# Fitting a nanobody to a bacterial Aha1-like protein

A phenylalanine sits on a loop near the end of our target, a bacterial Activator of Hsp90 ATPase homologue 1/2-like C-terminal domain-containing protein. It shares the binding site with other aromatic rings and a helix rich in polar side chains.

Target sequence: MATLNNNFAKAEMLIRKPVSEVFQAFIDPEVTRKFWFTKGSEKLEQGKSAVWTWEMYGFSLTVLTKIIEKNKRIIIEWGNKGEETIVEWIFTSLNEKETFVSITNSNFQGEIDKIITEVRNSTEGFTLVLAGAKAYLEHQIQLNLVLDRFPKGLS

Starting nanobody (VHH): EVQLVESGGGVVQPGGSLRLSCAASGFFFEFSTQEWVRQAPGKGPEWVSSIMPPRDKTLYADSVKGRFTISRDNSKNTLYLQMNSLRPEDTALYYCARGPLGGVIGASGYSPYSSQGTLVTVSS

In silico complex, binder last:
């Protein structure tokens, strides 16, 4: 009896910036590309698709935006057709200068060992994304965390 | 454009061995997860094995553990599946697939199939 009640990835981070700025960092690819993917075809808009590209890895994927609630929530769907997962941002304004961001990725499917690996990998990935966002938004520092996770020459 | 071309399938008796190859192009092979997926006649796709950067960590479906070995040669952009102790239930069309680049991309699953796959038939 294997029940997958916690079959989701989760990463959370305080970012010391107003909620409007933190929210826009994940909507506008001109900001997001400073800490995550390197190219986005357009801003996220409810009901529309965008293409995100990690040029350093030669990889692109299509993101479908399901829900946008300004300064509060973003829900997207991504991944291979028939195996899409759901990503949800929740933005909580703690005060005029601080935002708590909670990201979950859910709807992983497949054998249990593969699901465990995917949840672990997604948790790591979104933690790096949030750390990069924090560094960029608070300090204007690009840490290159996504690039440096898989450096050339390692394997 | 991503291209994945499988080869090495054939007809083999139970207990036999085959080695599948997958030639890849159009992406940074060494920084991608690669996977083998198979589809038996009249059944849906079944994940078989994954190999992941860095250090080529491998995962296997329970049905093939101890019998199949996934490997790759990054200098040739080629993925392999060594299949030993083959059984009739291993009969299927085998596809290679590009998976996501670990957790930094966040996406799971595999690339859309872009080729015909390679047929493995295990029968006496």
């Amino acid at each position: 009896m294997a029940t997958l009640n916690n079959n989701f990835a989760k990463a959370e981070m305080l970012i010391r910036k107003p909620v409007s700025e933190v929210f826009q960092a994940f909507i506008d690819p001109e900001v997001t590309r400073k800490f995550w993917f390197t190219k986005g075809s357009e801003k996220l808009e409810q009901g529309k698709s965008a293409v995100w590209t990690w040029e350093m890895y030669g990889f692109s994927l299509t993101v479908l935006t399901k829900i946008i609630e300004k300064n509060k929530r973003i829900i997207i769907e991504w991944g291979n057709k028939g195996e899409e997962t759901i990503v949800e941002w929740i933005f909580t304004s703690l005060n005029e200068k601080e935002t708590f961001v909670s990201i979950t990725n859910s709807n992983f499917q497949g054998e249990i060992d593969k699901i465990i690996t995917e949840v672990r990998n997604s948790t790591e990935g979104f933690t790096l994304v949030l750390a990069g966002a924090k560094a960029y938004l608070e300090h204007q520092i690009q840490l290159n965390l996504v690039l440096d996770r898989f450096p050339k020459g390692l394997s | 454009e991503v291209q994945l071309v499988e080869s090495g399938g054939g007809v083999v008796q139970p207990g036999g061995s085959l080695r599948l190859s997958c030639a890849a192009s159009g992406f940074f092979f060494e920084f991608s997860t690669q996977e083998w997926v198979r589809q038996a006649p009249g059944k849906g796709p079944e994940w078989v094995s994954s190999i992941m950067p860095p250090r080529d960590k491998t995962l296997y479906a329970d049905s093939v553990k101890g019998r199949f070995t996934i490997s790759r040669d990054n200098s040739k952009n080629t993925l392999y599946l060594q299949m030993n102790s083959l059984r009739p239930e291993d009969t299927a069309l085998y596809y290679c697939a590009r998976g996501p680049l670990g957790g930094v991309i966040g996406a799971s699953g595999y690339s859309p199939y872009s080729s015909q796959g390679t047929l493995v038939t295990v029968s006496s």

All structures and binding outcomes here are computed, not measured. Numbering runs sequentially along each chain, without an antibody scheme. Each mutant is made from, and compared with, the best design so far, called the current lead.

## Mutant 1: G102P

Gly102 lies in CDR3, the nanobody's third binding loop. Its contacts are unknown because the starting design cannot be placed reliably on the target.

With proline here, predicted binding is stronger, and this becomes the current lead. Pro102 rests against the target's Asn121 and that loop phenylalanine, Phe150. Its ring probably adds nonpolar contact while stiffening CDR3.

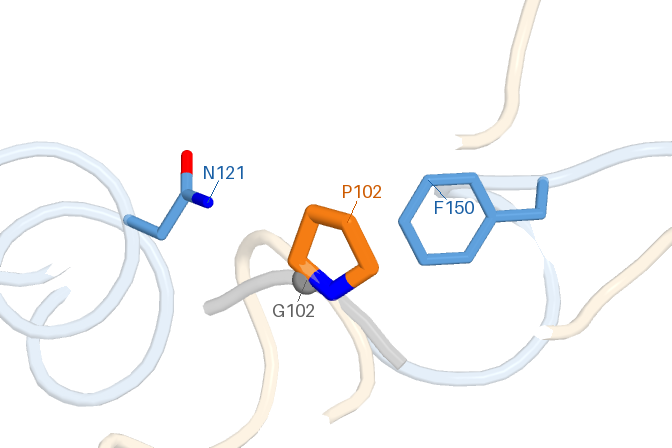
G102P beside target Asn121 and Phe150, with the old side chain gray, the new one orange and target residues blue. Throughout, dashed lines are the polar contacts of just the one model drawn; the description keeps to bonds found in a majority of the models.

## Mutant 2: I105Y and A107H

Further along CDR3, Ile105 touches target Trp54 and Phe59, while Ala107 meets Trp78. Enlarging both leaves predicted binding about the same, so neither edit stays. Tyr105 retains only Trp54, and His107 merely grazes its surroundings, suggesting that the extra bulk finds little to hold.

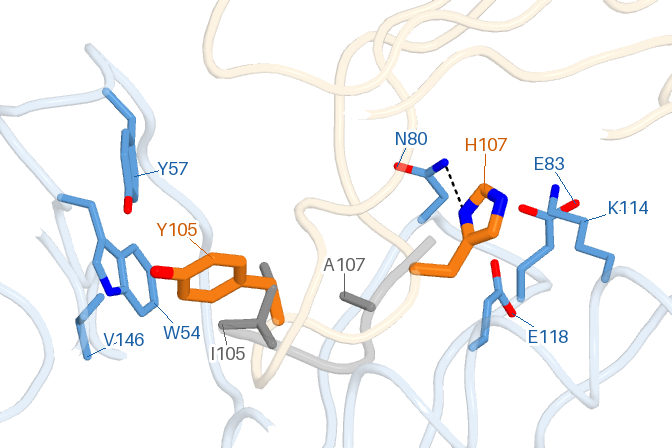
I105Y and A107H among target residues including Trp54, Asn80 and Glu118.

## Mutant 3: F31W and G106L

Phe31 in CDR1 lies against target Tyr57, Phe150, Pro151 and Lys152. Gly106 in CDR3 skims target Trp78, Asn105 and Ser122.

This mutant is a far poorer predicted binder, with no reliable placement. Either larger side chain could be crowding the interface.

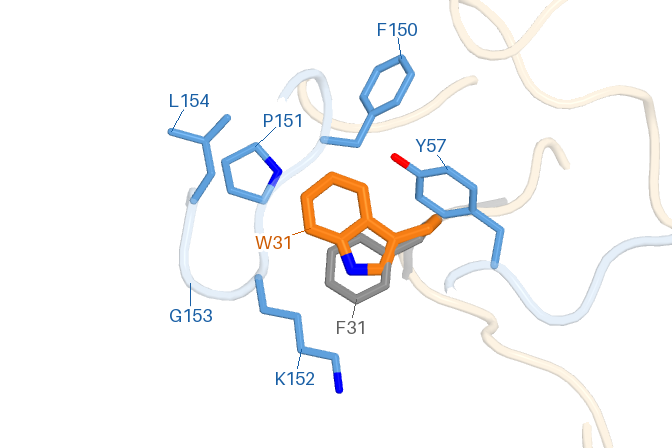
F31W with target Tyr57 and the loop from Phe150 to Leu154.

## Mutant 4: L101D and V104L

In CDR3, Leu101 contacts target Tyr57 and Phe59, and Val104 contacts Val146 and Phe150. Together the edits are predicted to diminish binding.

Asp101 hydrogen-bonds to target Asn121, while Leu104 meets Asn121, Glu124 and Phe150. The new bond may not repay the lost hydrophobic packing.

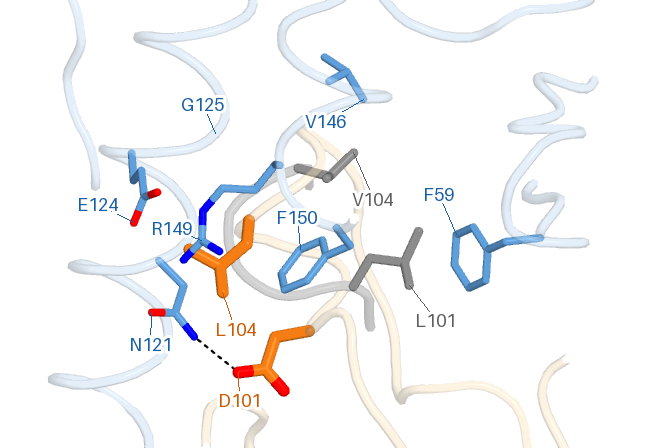
L101D and V104L with target residues including Phe59, Asn121 and Phe150.

## Mutant 5: L101R and G103N

Leu101, beside target Tyr57 and Phe59, now changes along with Gly103, whose backbone hydrogen-bonds to that of target Gly125.

Predicted binding is far weaker, and no dependable pose emerges. Charge may suit this aromatic patch poorly, or asparagine may obstruct the close backbone approach.

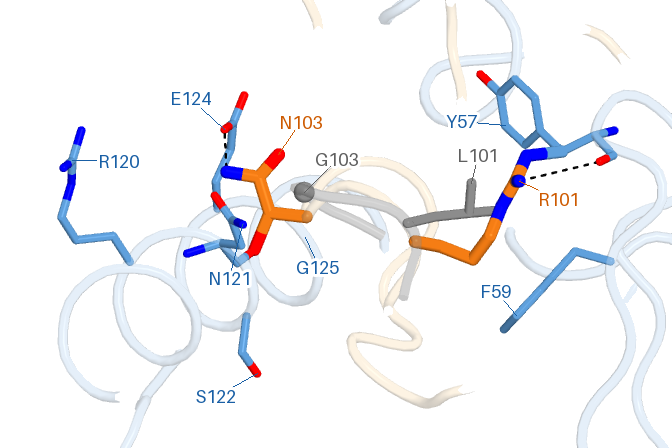
L101R and G103N near target Tyr57, Phe59, Asn121 and Gly125.

## Mutant 6: M52T and R98L

Met52 in CDR2 leans on target Thr117. Arg98, at the base of CDR3, touches target Phe59 and hydrogen-bonds to the Gly58 backbone.

The mutant is predicted to bind worse, and its placement is uncertain. Threonine has less reach and leucine's side chain cannot hydrogen-bond, so either could be responsible.

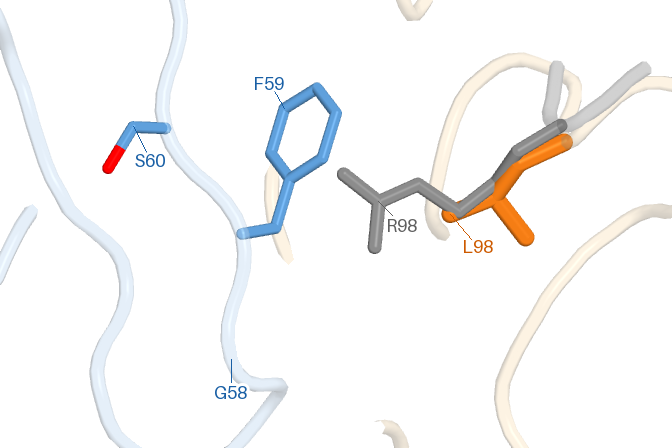
R98L beside target Gly58, Phe59 and Ser60.

## Mutant 7: F28Y and K57E

Phe28 in CDR1 sits against target Met56 and Tyr57, while Lys57 in CDR2 has no consistent partner. The result is a far better predicted binder, and both edits enter the current lead.

Tyr28 adds contact with target Gly58, and Glu57 forms a salt bridge with Arg120 on the target's helix. Matching that positive charge plausibly helps, although this pair alone cannot assign the credit.

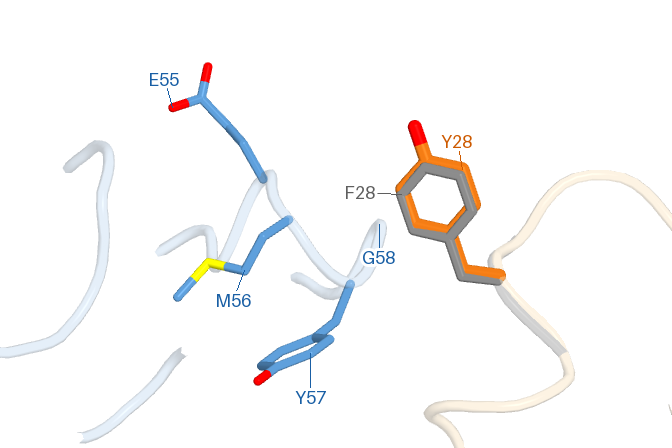
F28Y with target Glu55, Met56, Tyr57 and Gly58.

## Mutant 8: F31E and L101P

The binder's Phe31 and Leu101 both touch target Tyr57 and Phe150 at this stage, and Phe31 also reaches Lys152. These edits are predicted to boost binding and are carried forward.

Glu31 gives up Phe150 but forms a salt bridge with Lys152, and neighboring Glu30 gains a hydrogen bond to the target's Gly153 backbone. Pro101 keeps both aromatic partners. The gain could reflect the polar bonds, a stiffer CDR3, or both.

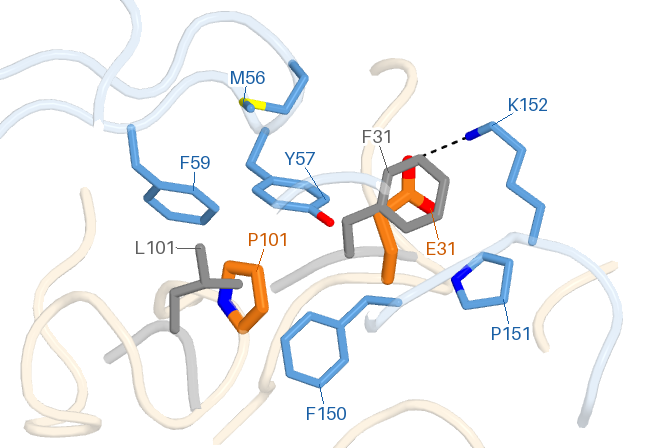
F31E and L101P with target residues including Tyr57, Phe150 and Lys152.

## Mutant 9: E31F and P102G

Two positions revert: Glu31, which contacts target Tyr57 and Lys152, and Pro102, which contacts Asn121 and Phe150. Predicted binding hardly moves, and the current lead stands.

Gly102 only brushes Phe150, but Phe31 settles against it, and binder Tyr110 and Ser111 reach target Gly79 and Asn80. Such gains may offset the lost salt bridge, and Pro101 may already supply enough stiffness.

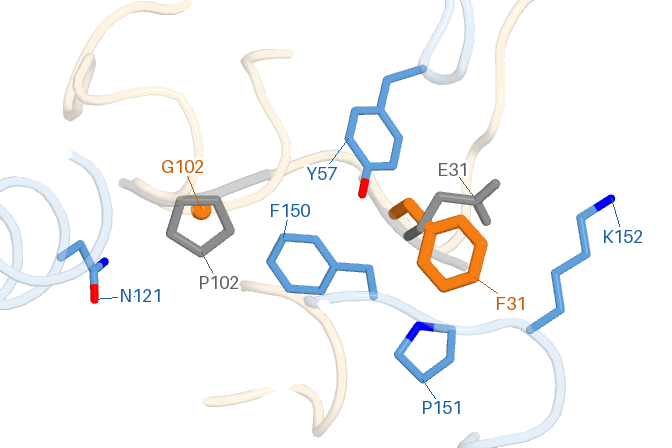
E31F and P102G near target Tyr57, Asn121, Phe150 and Lys152.

## Mutant 10: Y28I

The binder's Tyr28 covers target Met56, Tyr57 and Gly58. The isoleucine version is predicted to bind about equally well and is not kept.

Ile28 makes only glancing contact, while binder Arg55 and Asp56 pick up target Leu154 and Ser155. An aromatic ring appears dispensable here.

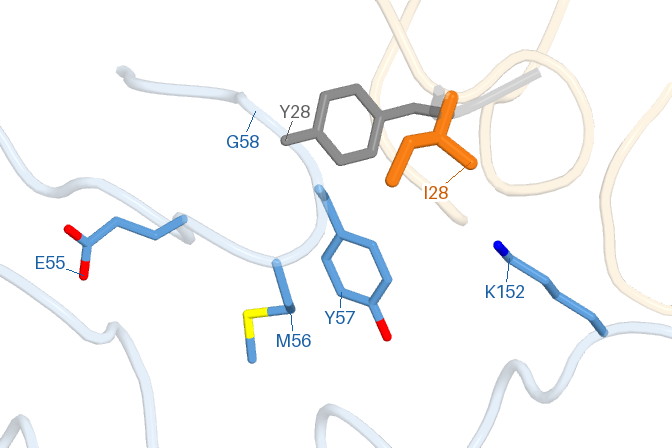
Y28I with target Glu55 to Gly58 and Lys152.

## Mutant 11: G99Y

Gly99 in CDR3 lightly touches target Phe59. Tyrosine makes no clear difference to predicted binding, so glycine stays. The new ring only skirts target Asn80, apparently finding no pocket to fill.

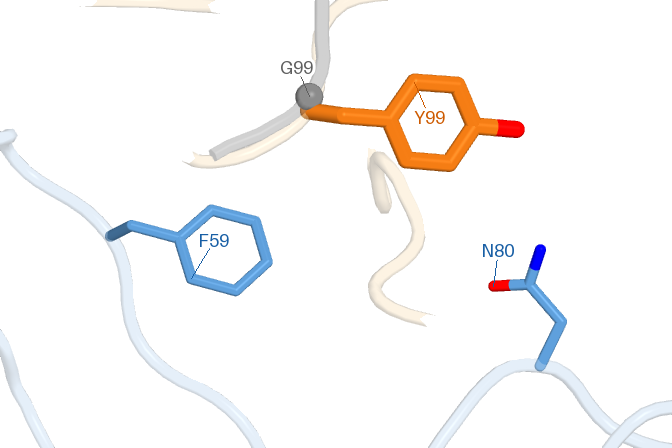
G99Y with target Phe59 and Asn80.

## Mutant 12: P54R

Pro54 in CDR2 nestles against target Phe150 and Leu154. With arginine, the nanobody is expected to be a weaker binder.

Arg54 keeps both partners, but binder Glu30 and Glu31 lose their bonds to target Gly153 and Lys152. The long side chain may disturb how that target loop sits.

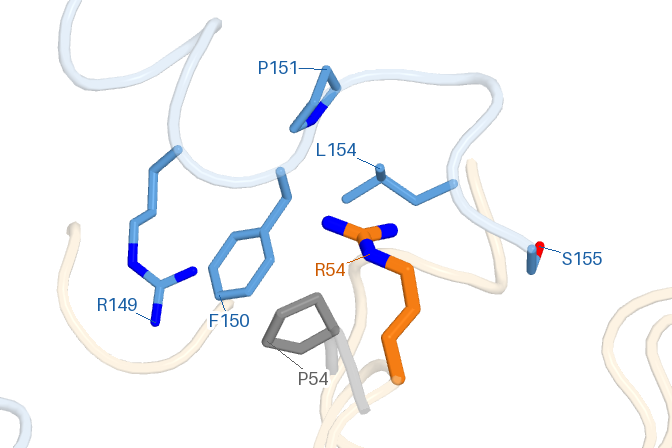
P54R near target Arg149, Phe150 and Leu154.

## Mutant 13: G103S

In the current lead, Gly103 sits loosely against target Asn121, Ser122 and Gly125. Serine leaves predicted binding essentially level and is not adopted.

Ser103 hydrogen-bonds to target Glu124, but losses elsewhere, including the salt bridge to target Lys152, may cancel the benefit.

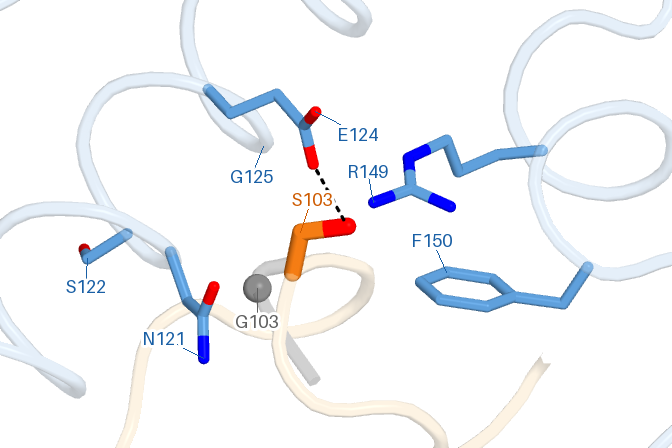
G103S near target Asn121, Ser122, Glu124 and Gly125.

## Mutant 14: E57S

The binder's Glu57 pairs with target Arg120. Substituting serine is predicted to diminish binding.

Short, neutral Ser57 finds no lasting contact. This single edit supports the idea that the salt bridge contributes to the gain in mutant 7.

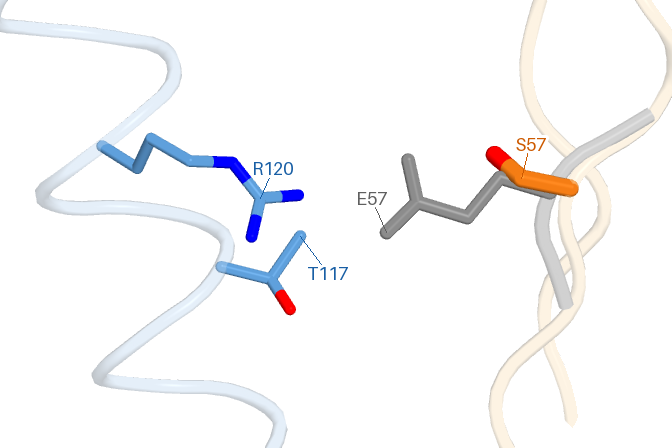
E57S with target Thr117 and Arg120.

## Mutant 15: P54N and Y110P

Binder Pro54 contacts target Phe150 and Leu154, while Tyr110 in CDR3 grazes target Phe59 to Leu61 and Asn80. This mutant is predicted to bind far worse.

Asn54 loses both partners, and Pro110 scarcely reaches Asn80. Lost nonpolar packing is a likely cause, though proline could also distort CDR3.

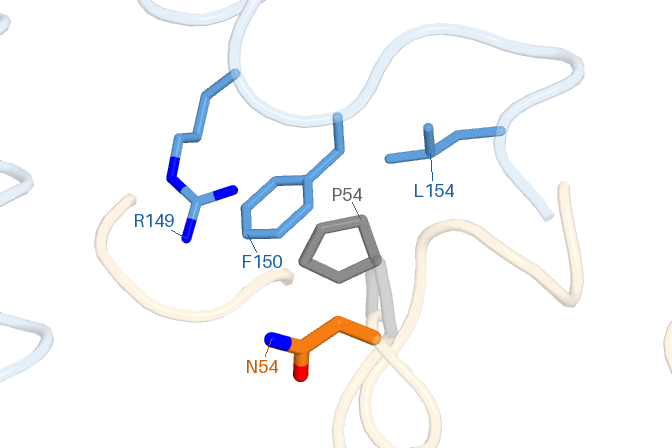
P54N with target Arg149, Phe150 and Leu154.

## Mutant 16: P53L

Pro53 in CDR2 also rests on target Phe150. Leucine yields a far poorer predicted binder.

Leu53 still touches Phe150, although binder Glu30 loses its hydrogen bonds to target Gly153 and Ser155. The contacts do not readily explain so large a drop; proline may be holding CDR2 in shape.

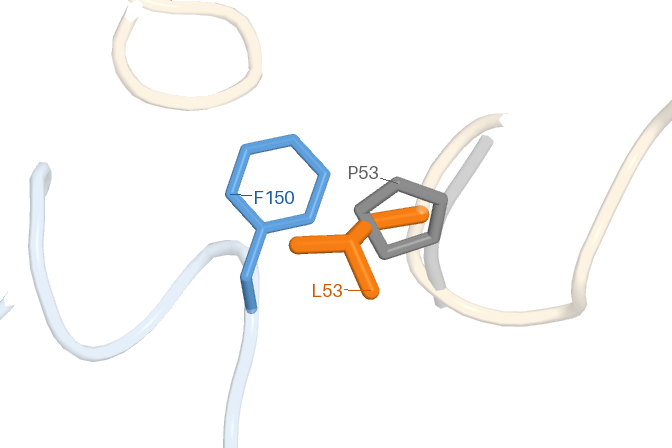
P53L beside target Phe150.

## Mutant 17: P54A and I105E

Binder Pro54 meets target Phe150 and Leu154, and binder Ile105 lies among target Trp54, Phe59 and Leu61. Predicted binding is roughly unchanged, so the current lead remains.

Ala54 keeps Leu154. Glu105 moves against target Asn121 and Ser122, with backbone hydrogen bonds to Trp78 and Asn105. This rearrangement may compensate for leaving the hydrophobic patch.

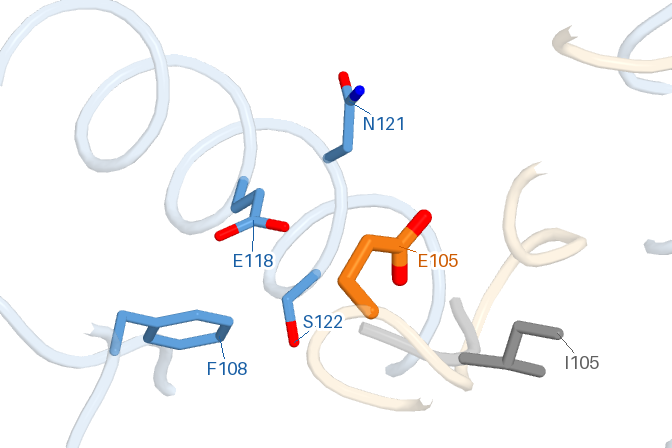
I105E, with the old binder laid onto the new pose, near target Phe108, Glu118, Asn121 and Ser122.

## Mutant 18: Y28P

Tyr28 in CDR1 spans target Met56, Tyr57 and Gly58. With proline, the nanobody is expected to be a stronger binder, and it becomes the current lead.

Pro28 touches only Tyr57. Binder Asp56 gains target Ser155, but contacts including the Lys152 salt bridge disappear. These changes do not explain the improvement, which may come from a more constrained CDR1.

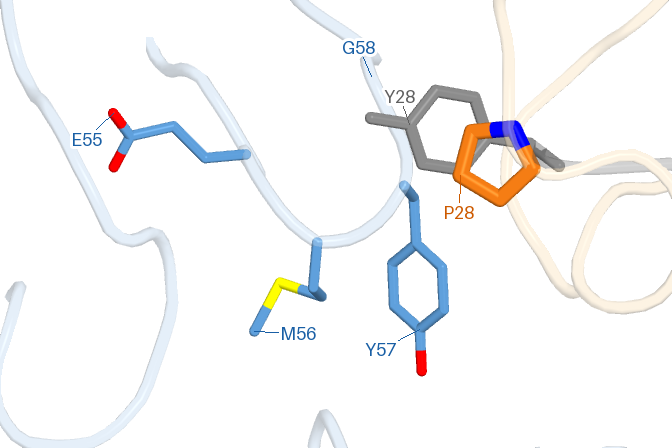
Y28P with target Glu55, Met56, Tyr57 and Gly58.

## What this target wants

Mutant 18 is the best design overall and is predicted to bind far better than the start. It carries F28P, F31E, K57E, L101P and G102P.

Final sequence: EVQLVESGGGVVQPGGSLRLSCAASGFPFEESTQEWVRQAPGKGPEWVSSIMPPRDETLYADSVKGRFTISRDNSKNTLYLQMNSLRPEDTALYYCARGPPPGVIGASGYSPYSSQGTLVTVSS

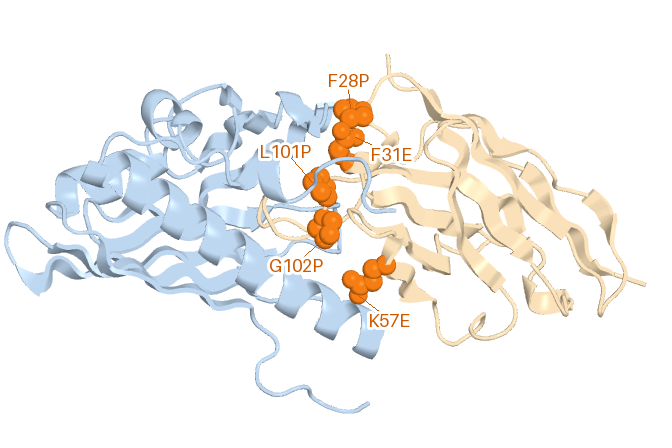
The final complex, with the target pale blue, the binder pale orange and side chains that differ from the start as orange spheres.

The predictions favor compact, nonpolar side chains around the target's aromatic rings. Binder Pro53, Pro54, Pro101, Pro102 and Val104 surround target Phe150, while Pro28 and Pro101 meet target Tyr57. Proline is favored at binder positions 28 and 53, perhaps for loop shape. Alanine at 54, glycine at 102 and glutamate at 105 are tolerated, each alongside another edit.

Around that core, they favor an acid at binder position 57, facing target Arg120. Glu31 near target Lys152 is less clearly needed. Binder Met52 and Arg98 are worth retaining, although they are only changed together.

The predictions argue against leucine at binder position 53 and arginine at 54. Paired edits also cast suspicion on charge at 101, asparagine at 54 or 103, proline at 110, and more bulk at 31, 104 or 106. Larger rings at 99, 105 and 107 bring no predicted gain.